The target is the ribonuclease VapC from Alphaproteobacteria.

Target sequence: MSDPLLLDTCAVIWIANDEAISKESREAIAAALTADDPVYVSPISAWEVGLLAARRRISLRMSPEKWFDRLLGAPGLRLAEMSPNVLIASSFLPGETPADPADRIILATARELDLRIVTRDRRLLAYADSGYCRALAC

Starting nanobody, numbered sequentially rather than by an antibody scheme: EVQLVESGGGLVQPGRSLTLSCAASGFDSGVNPDGWYRQAPGKQRELVAAIWLDFPNYADSVKGRFTISRDNAKNSIYLQMNSLRPEDTALYYCAAKSSRSGEYYWGQGTQVTVSS

Co-folded model of the target and the binder:
């Protein structure tokens, strides 16, 4: 049985560059693909990738626009819907929430669409441990 | 018009190998093949392998036996299929997905039959 997944921004960068991720994360992605369940990426991750590249916090082998375009052309990946309801919900998350707007939008996306977040961010993992969403450490 | 052309299918005995190829052609070369799908009779089309930039992904049923690769200079992808089993019998399709619309482009497929 597989769960639909949502990659946070760091996870999408590591996976797209074939960097080491946990065995559990590789197995979850393979299970989703086998079940013909999409693996989601949020539009907010495009903004974050652009910002990181502009600030030289990451190095991409092509422009951020081309990089994200190539990623979205990958079979099995899908752009998650970022509706007004998701955006508003990001401001009203229950519990102890991260302050970063991108993290809040990713959390709200996962909650609204019932997705499991693939992440190494300890704050997102802690939020999930509190019972407000589901996550998988990568 | 962009065309995806698969080749390399055939009839082989269990345990043998085949290499599938797919090339994109046409004036709109911005469409890149990044995946292999297959469809057995009476079943839905299923993903076999995909490349997410540098990250290859495989369905559980083929992991360890199949390898996807890309030659960017030729705008081509390949599927090396080892240790073939009768359940790998299917029509194999090369796939490219539009990043703008999410719409898939398919080739005509190449038949792989694994039989004693």
């Amino acid at each position: 049985m597989s769960d639909p997944l949502l990659l946070d921004t760091c996870a999408v960068i590591w996976i797209a560059n074939d960097e080491a991720i946990s065995k559990e994360s590789r197995e979850a992605i393979a299970a989703a693909l086998t079940a013909d369940d999409p693996v989601y990426v949020s539009p907010i991750s495009a903004w974050e990738v652009g910002l990181l590249a502009a600030r030289r916090r990451i190095s991409l082998r092509m422009s951020p626009e081309k990089w994200f375009d190539r990623l979205l052309g990958a079979p099995g990946l899908r752009l998650a819907e970022m509706s007004p309801n998701v955006l508003i919900a990001s401001s009203f998350l229950p519990g102890e929430t991260p302050a970063d707007p991108a993290d809040r939008i990713i959390l709200a996306t996962a909650r609204e669409l019932d997705l499991r977040i693939v992440t190494r961010d300890r704050r997102l993992l802690a939020y999930a441990d509190s019972g407000y969403c589901r996550a998988l450490a990568c | 018009e962009v065309q995806l052309v698969e080749s390399g299918g055939g009839l082989v005995q269990p345990g043998r190998s085949l290499t599938l190829s797919c090339a994109a052609s046409g004036f709109d070369s911005g469409v890149n093949p990044d995946g292999w799908y297959r469809q057995a009779p009476g079943k839905q089309r299923e993903l076999v392998a995909a490349i997410w930039l540098d990250f290859p992904n495989y369905a559980d049923s083929v992991k360890g036996r199949f390898t996807i690769s890309r030659d960017n200079a030729k705008n081509s992808i390949y599927l090396q299929m080892n240790s073939l089993r009768p359940e790998d019998t299917a029509l194999y399709y090369c796939a490219a997905k539009s990043s703008r619309s999410g719409e898939y482009y398919w080739g005509q497929g190449t038949q792989v039959t694994v039989s004693s």

All structures and binding effects here are computed predictions, not experimental measurements.

## Mutant 1: S99R

In the S99R mutant, predicted recognition of VapC is far poorer than in the starting design, which stays the parent. The binder's S99 hydrogen-bonds to target D69 and rests against D69 and L72. Arginine yields no reliable model of the complex, so crowding is only a possible explanation.

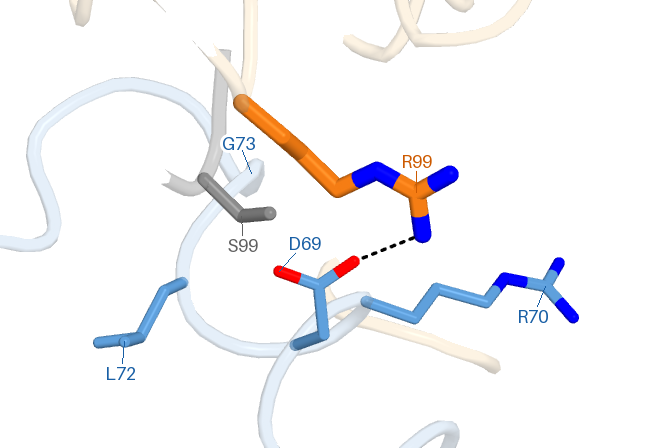
S99R, with the old side chain gray, the new one orange, and target D69, R70, L72 and G73 blue. In every panel, a dashed line is a polar contact in that particular model; the text follows the consensus of the predictions, so the two can differ.

## Mutant 2: L53V

Grafting L53V onto the parent greatly improves its predicted grip. In CDR2, leucine touches target A16, W67, R70 and L71, and valine keeps all but W67. That alone doesn't explain the gain, though a shorter side chain may sit more comfortably against these helical residues. V53 is carried forward.

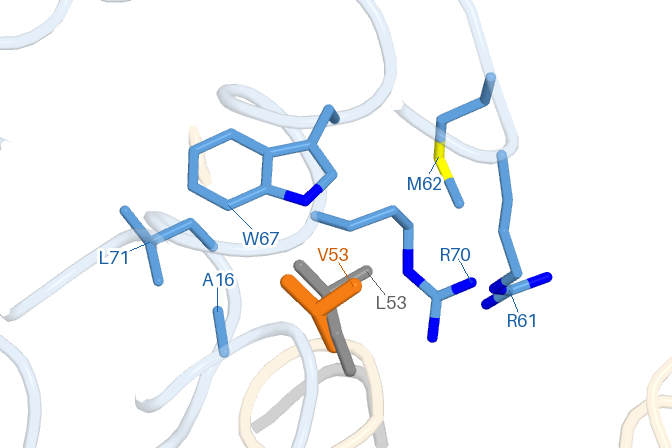
L53V among target A16, W67, R70 and L71.

## Mutant 3: D34T

With D34T, the binder is expected to hold VapC far less firmly. This CDR1 position still touches target P75 but trades its salt bridge with target R70 for a hydrogen bond to the target's G73 backbone. Binder N72 gains a hydrogen bond to target R70, while binder Y37 leaves P75. Neutral hydrogen bonds apparently cannot replace the charge pair.

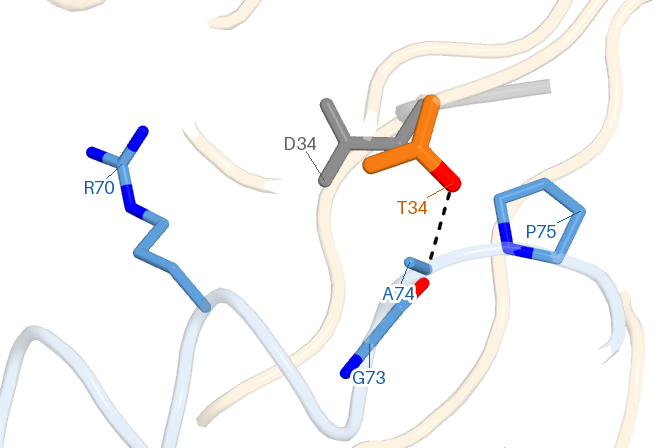
D34T beside target R70, G73 and P75.

## Mutant 4: D34W

Modelled with the target, D34W appears to be a far weaker binder. No trustworthy pose emerges, but tryptophan cannot reproduce aspartate's salt bridge to target R70. As with threonine, the missing negative charge is a likely factor.

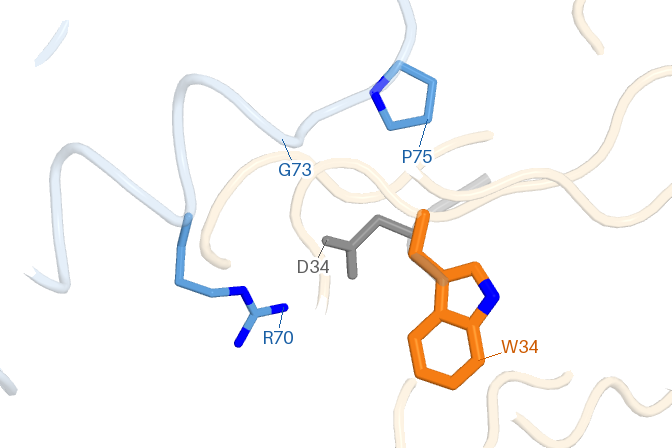
D34W laid onto the parent's pose, near target R70, G73 and P75.

## Mutant 5: F55R

Engineered into the parent, F55R tightens predicted binding and is kept. Phenylalanine lies against target I15, A16 and D18. Arginine touches I15, D18 and I21, forms a salt bridge with D18 and hydrogen-bonds to the target's E19 backbone. This acidic loop seems to suit a side chain whose stem can pack while its tip supplies positive charge.

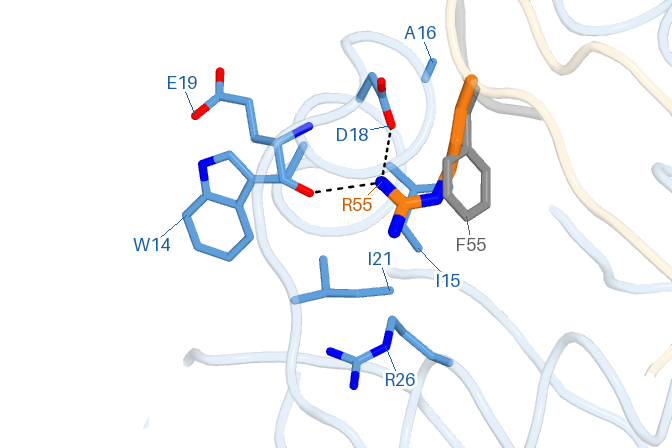
F55R alongside target I15, D18, E19 and I21.

## Mutant 6: W52Y

The bottom line on W52Y is much poorer predicted binding. The binder's W52 covers a hydrophobic patch of target I15, I29, L33, V39, A74 and L77, and hydrogen-bonds to the P75 backbone. Tyrosine keeps that bond but misses I29 and V39. Some packing appears elsewhere, yet binder D54 loses its contacts with target A16 and N17, and binder D34 leaves P75. A single ring probably fills the site too poorly.

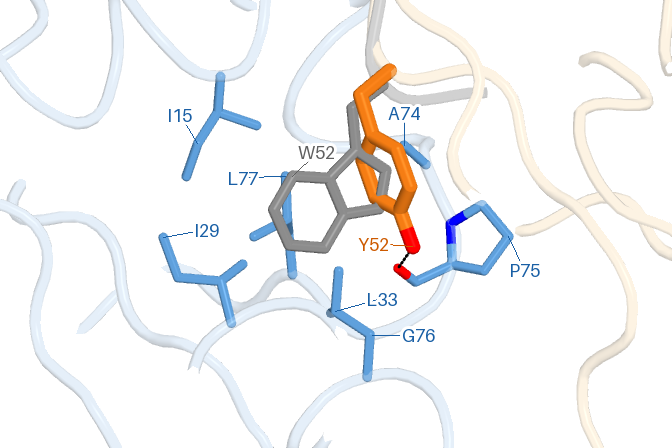
W52Y against target I15, I29, L33, P75 and L77.

## Mutant 7: V53W

For V53W, computed recognition of the target falls far below the parent's. Valine fits against target A16, R70 and L71, whereas the tryptophan mutant cannot be placed with confidence. Since valine also beats leucine, space here looks limited.

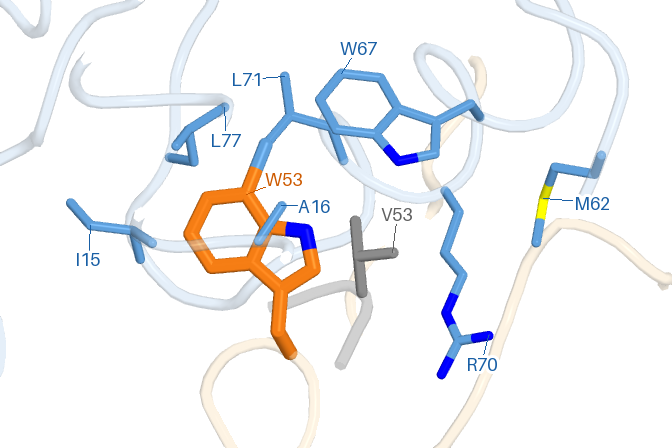
V53W near target A16, M62, W67, R70 and L71.

## Mutant 8: W52I

Putting W52I into the parent sharply loosens its modelled grip. Isoleucine reaches only target I15, A74 and L77 and cannot hydrogen-bond to P75. Binder D54 and R55 also lose touch with target N17 and I21, respectively. Being hydrophobic is apparently not enough at this position.

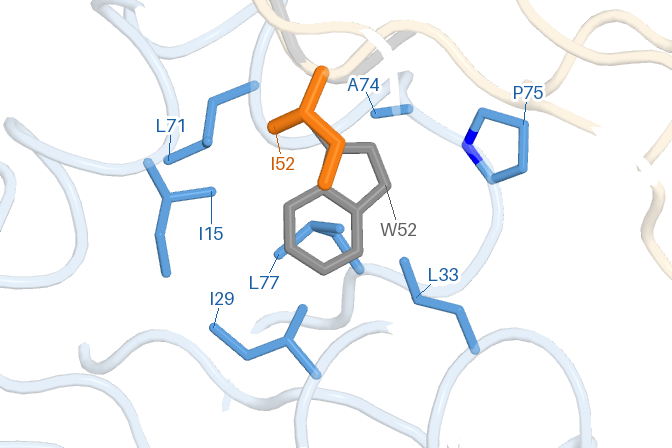
W52I facing target I15, I29, L33, A74 and L77.

## Mutant 9: D54R

Carrying D54R, the binder is predicted to hold on far less firmly. Its D54 forms a salt bridge with target R61, touches N17 and shares a backbone-to-backbone hydrogen bond with A16. The mutant has no dependable pose, but reversing the charge plausibly turns attraction to R61 into repulsion.

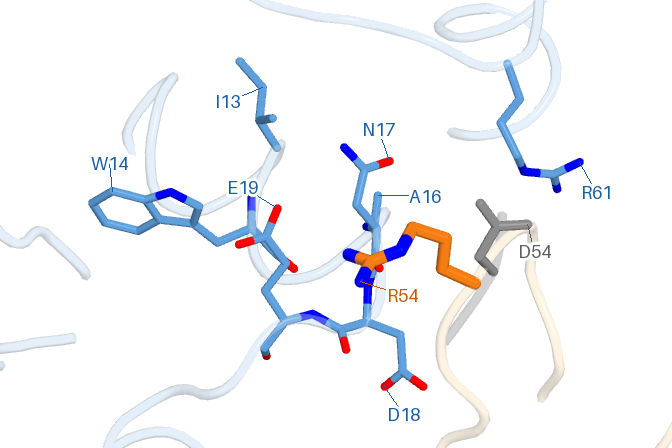
D54R laid onto the parent's pose, beside target A16, N17 and R61.

## Mutant 10: S99Y

In the modelled complex, S99Y looks like a weaker binder. Tyrosine still lies against target D69 and L72 but gives up serine's hydrogen bond to D69. Elsewhere, binder D34 slips off target P75, and the binder's R70 meets the target's R70, bringing like charges into contact. Both swaps at position 99 suggest a preference for a small hydrogen-bonding residue.

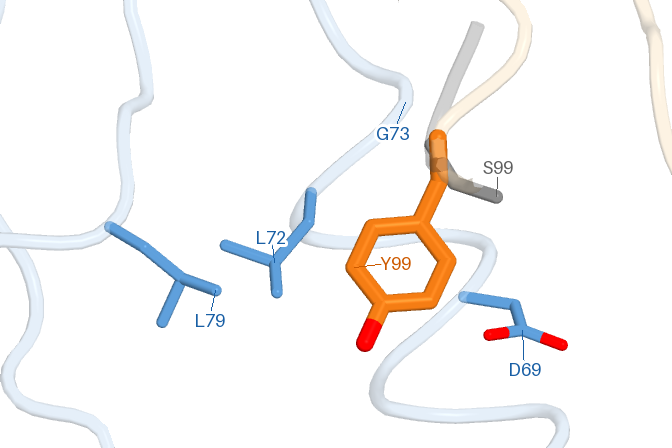
S99Y next to target D69, L72, G73 and L79.

## Mutant 11: R55K

Introduced into the parent, R55K loosens predicted binding. Lysine preserves the salt bridge to target D18 and the packing against I15, but loses I21 and the hydrogen bond to the E19 backbone. Binder D54 also leaves target N17. Arginine's longer reach and branched tip seem to add something beyond charge.

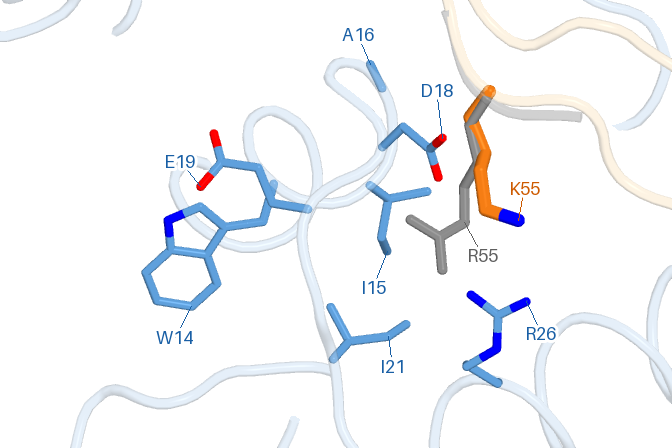
R55K with target I15, D18, E19 and I21.

## Mutant 12: N57S

For N57S, the computed verdict is poorer binding. Asparagine leans on target L33, which the shorter serine hardly reaches. Binder N32 picks up a contact with target R70, but that apparently doesn't make up for less coverage of the hydrophobic patch.

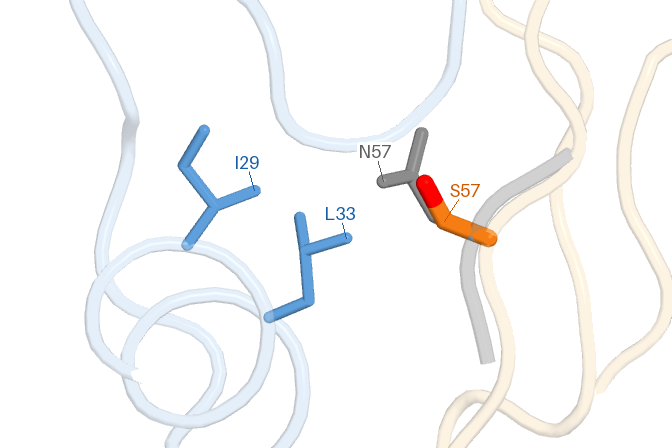
N57S near target I29 and L33.

## Mutant 13: W52L

The W52L mutant is predicted to recognize VapC far less well than the parent. Leucine retains only target L33 and L77, and the hydrogen bond to P75 disappears. Tyrosine, isoleucine and leucine all miss target I29 and V39, which points to the breadth of tryptophan's double ring as the important feature.

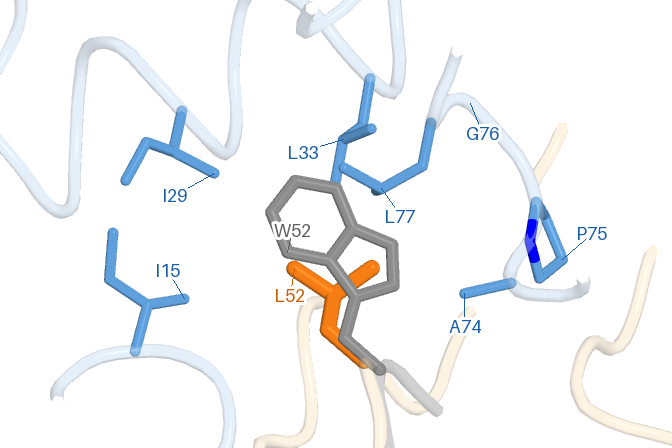
W52L among target I15, I29, L33, P75 and L77.

## Mutant 14: G30H

Adding G30H to the parent improves its expected grip, and this mutant becomes the parent. Glycine in CDR1 only grazes target D69, whereas histidine hydrogen-bonds to it. Binder N32 also comes to rest against target R70. The gain plausibly comes from giving D69 another polar partner alongside binder S99.

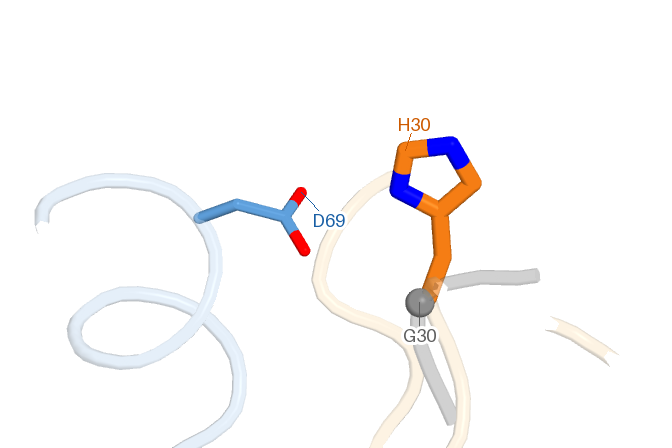
G30H beside target D69.

## Mutant 15: A59S

With A59S, the binder is predicted to hold the target about as firmly as before, and the swap is not kept. Alanine and serine both merely brush target T34, so the added hydroxyl seems to have little to do.

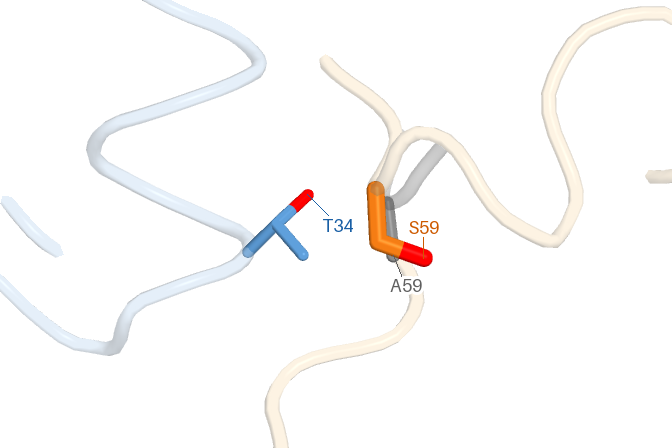
A59S near target T34.

## Mutant 16: G35R

Modelled against VapC, G35R comes out as a much weaker binder. Glycine scarcely meets target P75, while arginine packs against it and hydrogen-bonds to the G73 backbone. Binder N72 also gains a hydrogen bond to target R70. However, binder D34 loses its salt bridge to that arginine, and binder D34 and Y37 both leave P75. As with D34T, the new contacts seem worth less than those they displace.

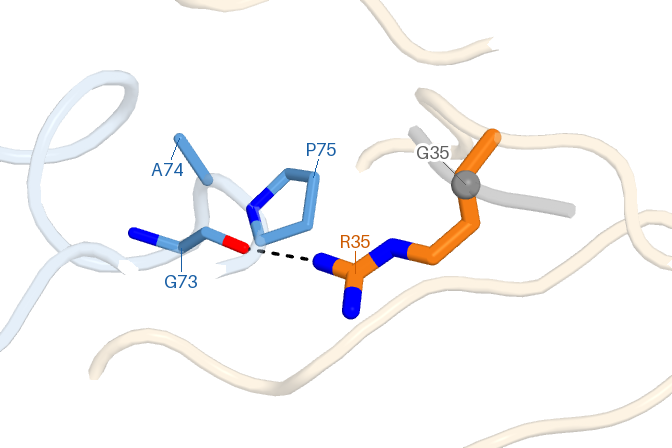
G35R alongside target G73, A74 and P75.

## What the predictions favor

The best design overall is L53V + F55R + G30H, predicted to bind far better than the start.

Final sequence: EVQLVESGGGLVQPGRSLTLSCAASGFDSHVNPDGWYRQAPGKQRELVAAIWVDRPNYADSVKGRFTISRDNAKNSIYLQMNSLRPEDTALYYCAAKSSRSGEYYWGQGTQVTVSS

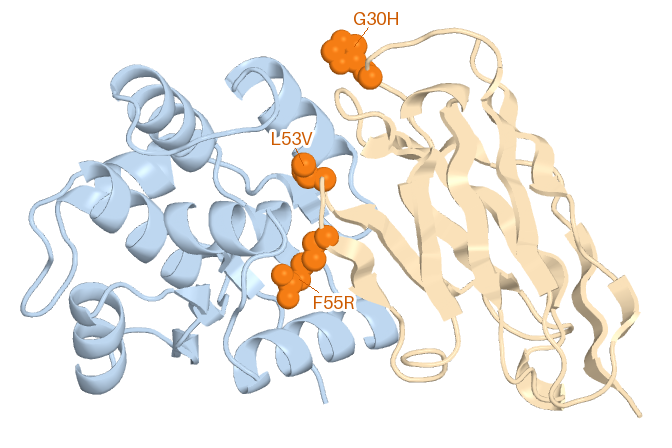
The final complex, with VapC pale blue, the binder pale orange and the side chains from L53V + F55R + G30H as orange spheres.

The predictions favor a binder built around CDR2 positions 52 to 55. Position 52 wants tryptophan to span the hydrophobic patch out to target I29 and V39, and 53 wants a compact hydrophobe such as valine. The next two complement the target's charges: aspartate at 54 faces R61, and arginine at 55 engages D18 and the neighboring backbone.

Around that core, the models favor binder D34 paired with target R70, and binder H30 and S99 hydrogen-bonding to target D69. Position 57 needs enough length to reach target L33, while 59 accepts alanine or serine. Binder K97 and Y104 also hydrogen-bond to the target's backbone, though no swap tests their importance.

The changes to avoid, on these predictions, are shrinking 52, adding bulk at 35, 53 or 99, and removing or reversing the negative charge at 34 or 54. A new contact is unlikely to pay if it costs an existing salt bridge.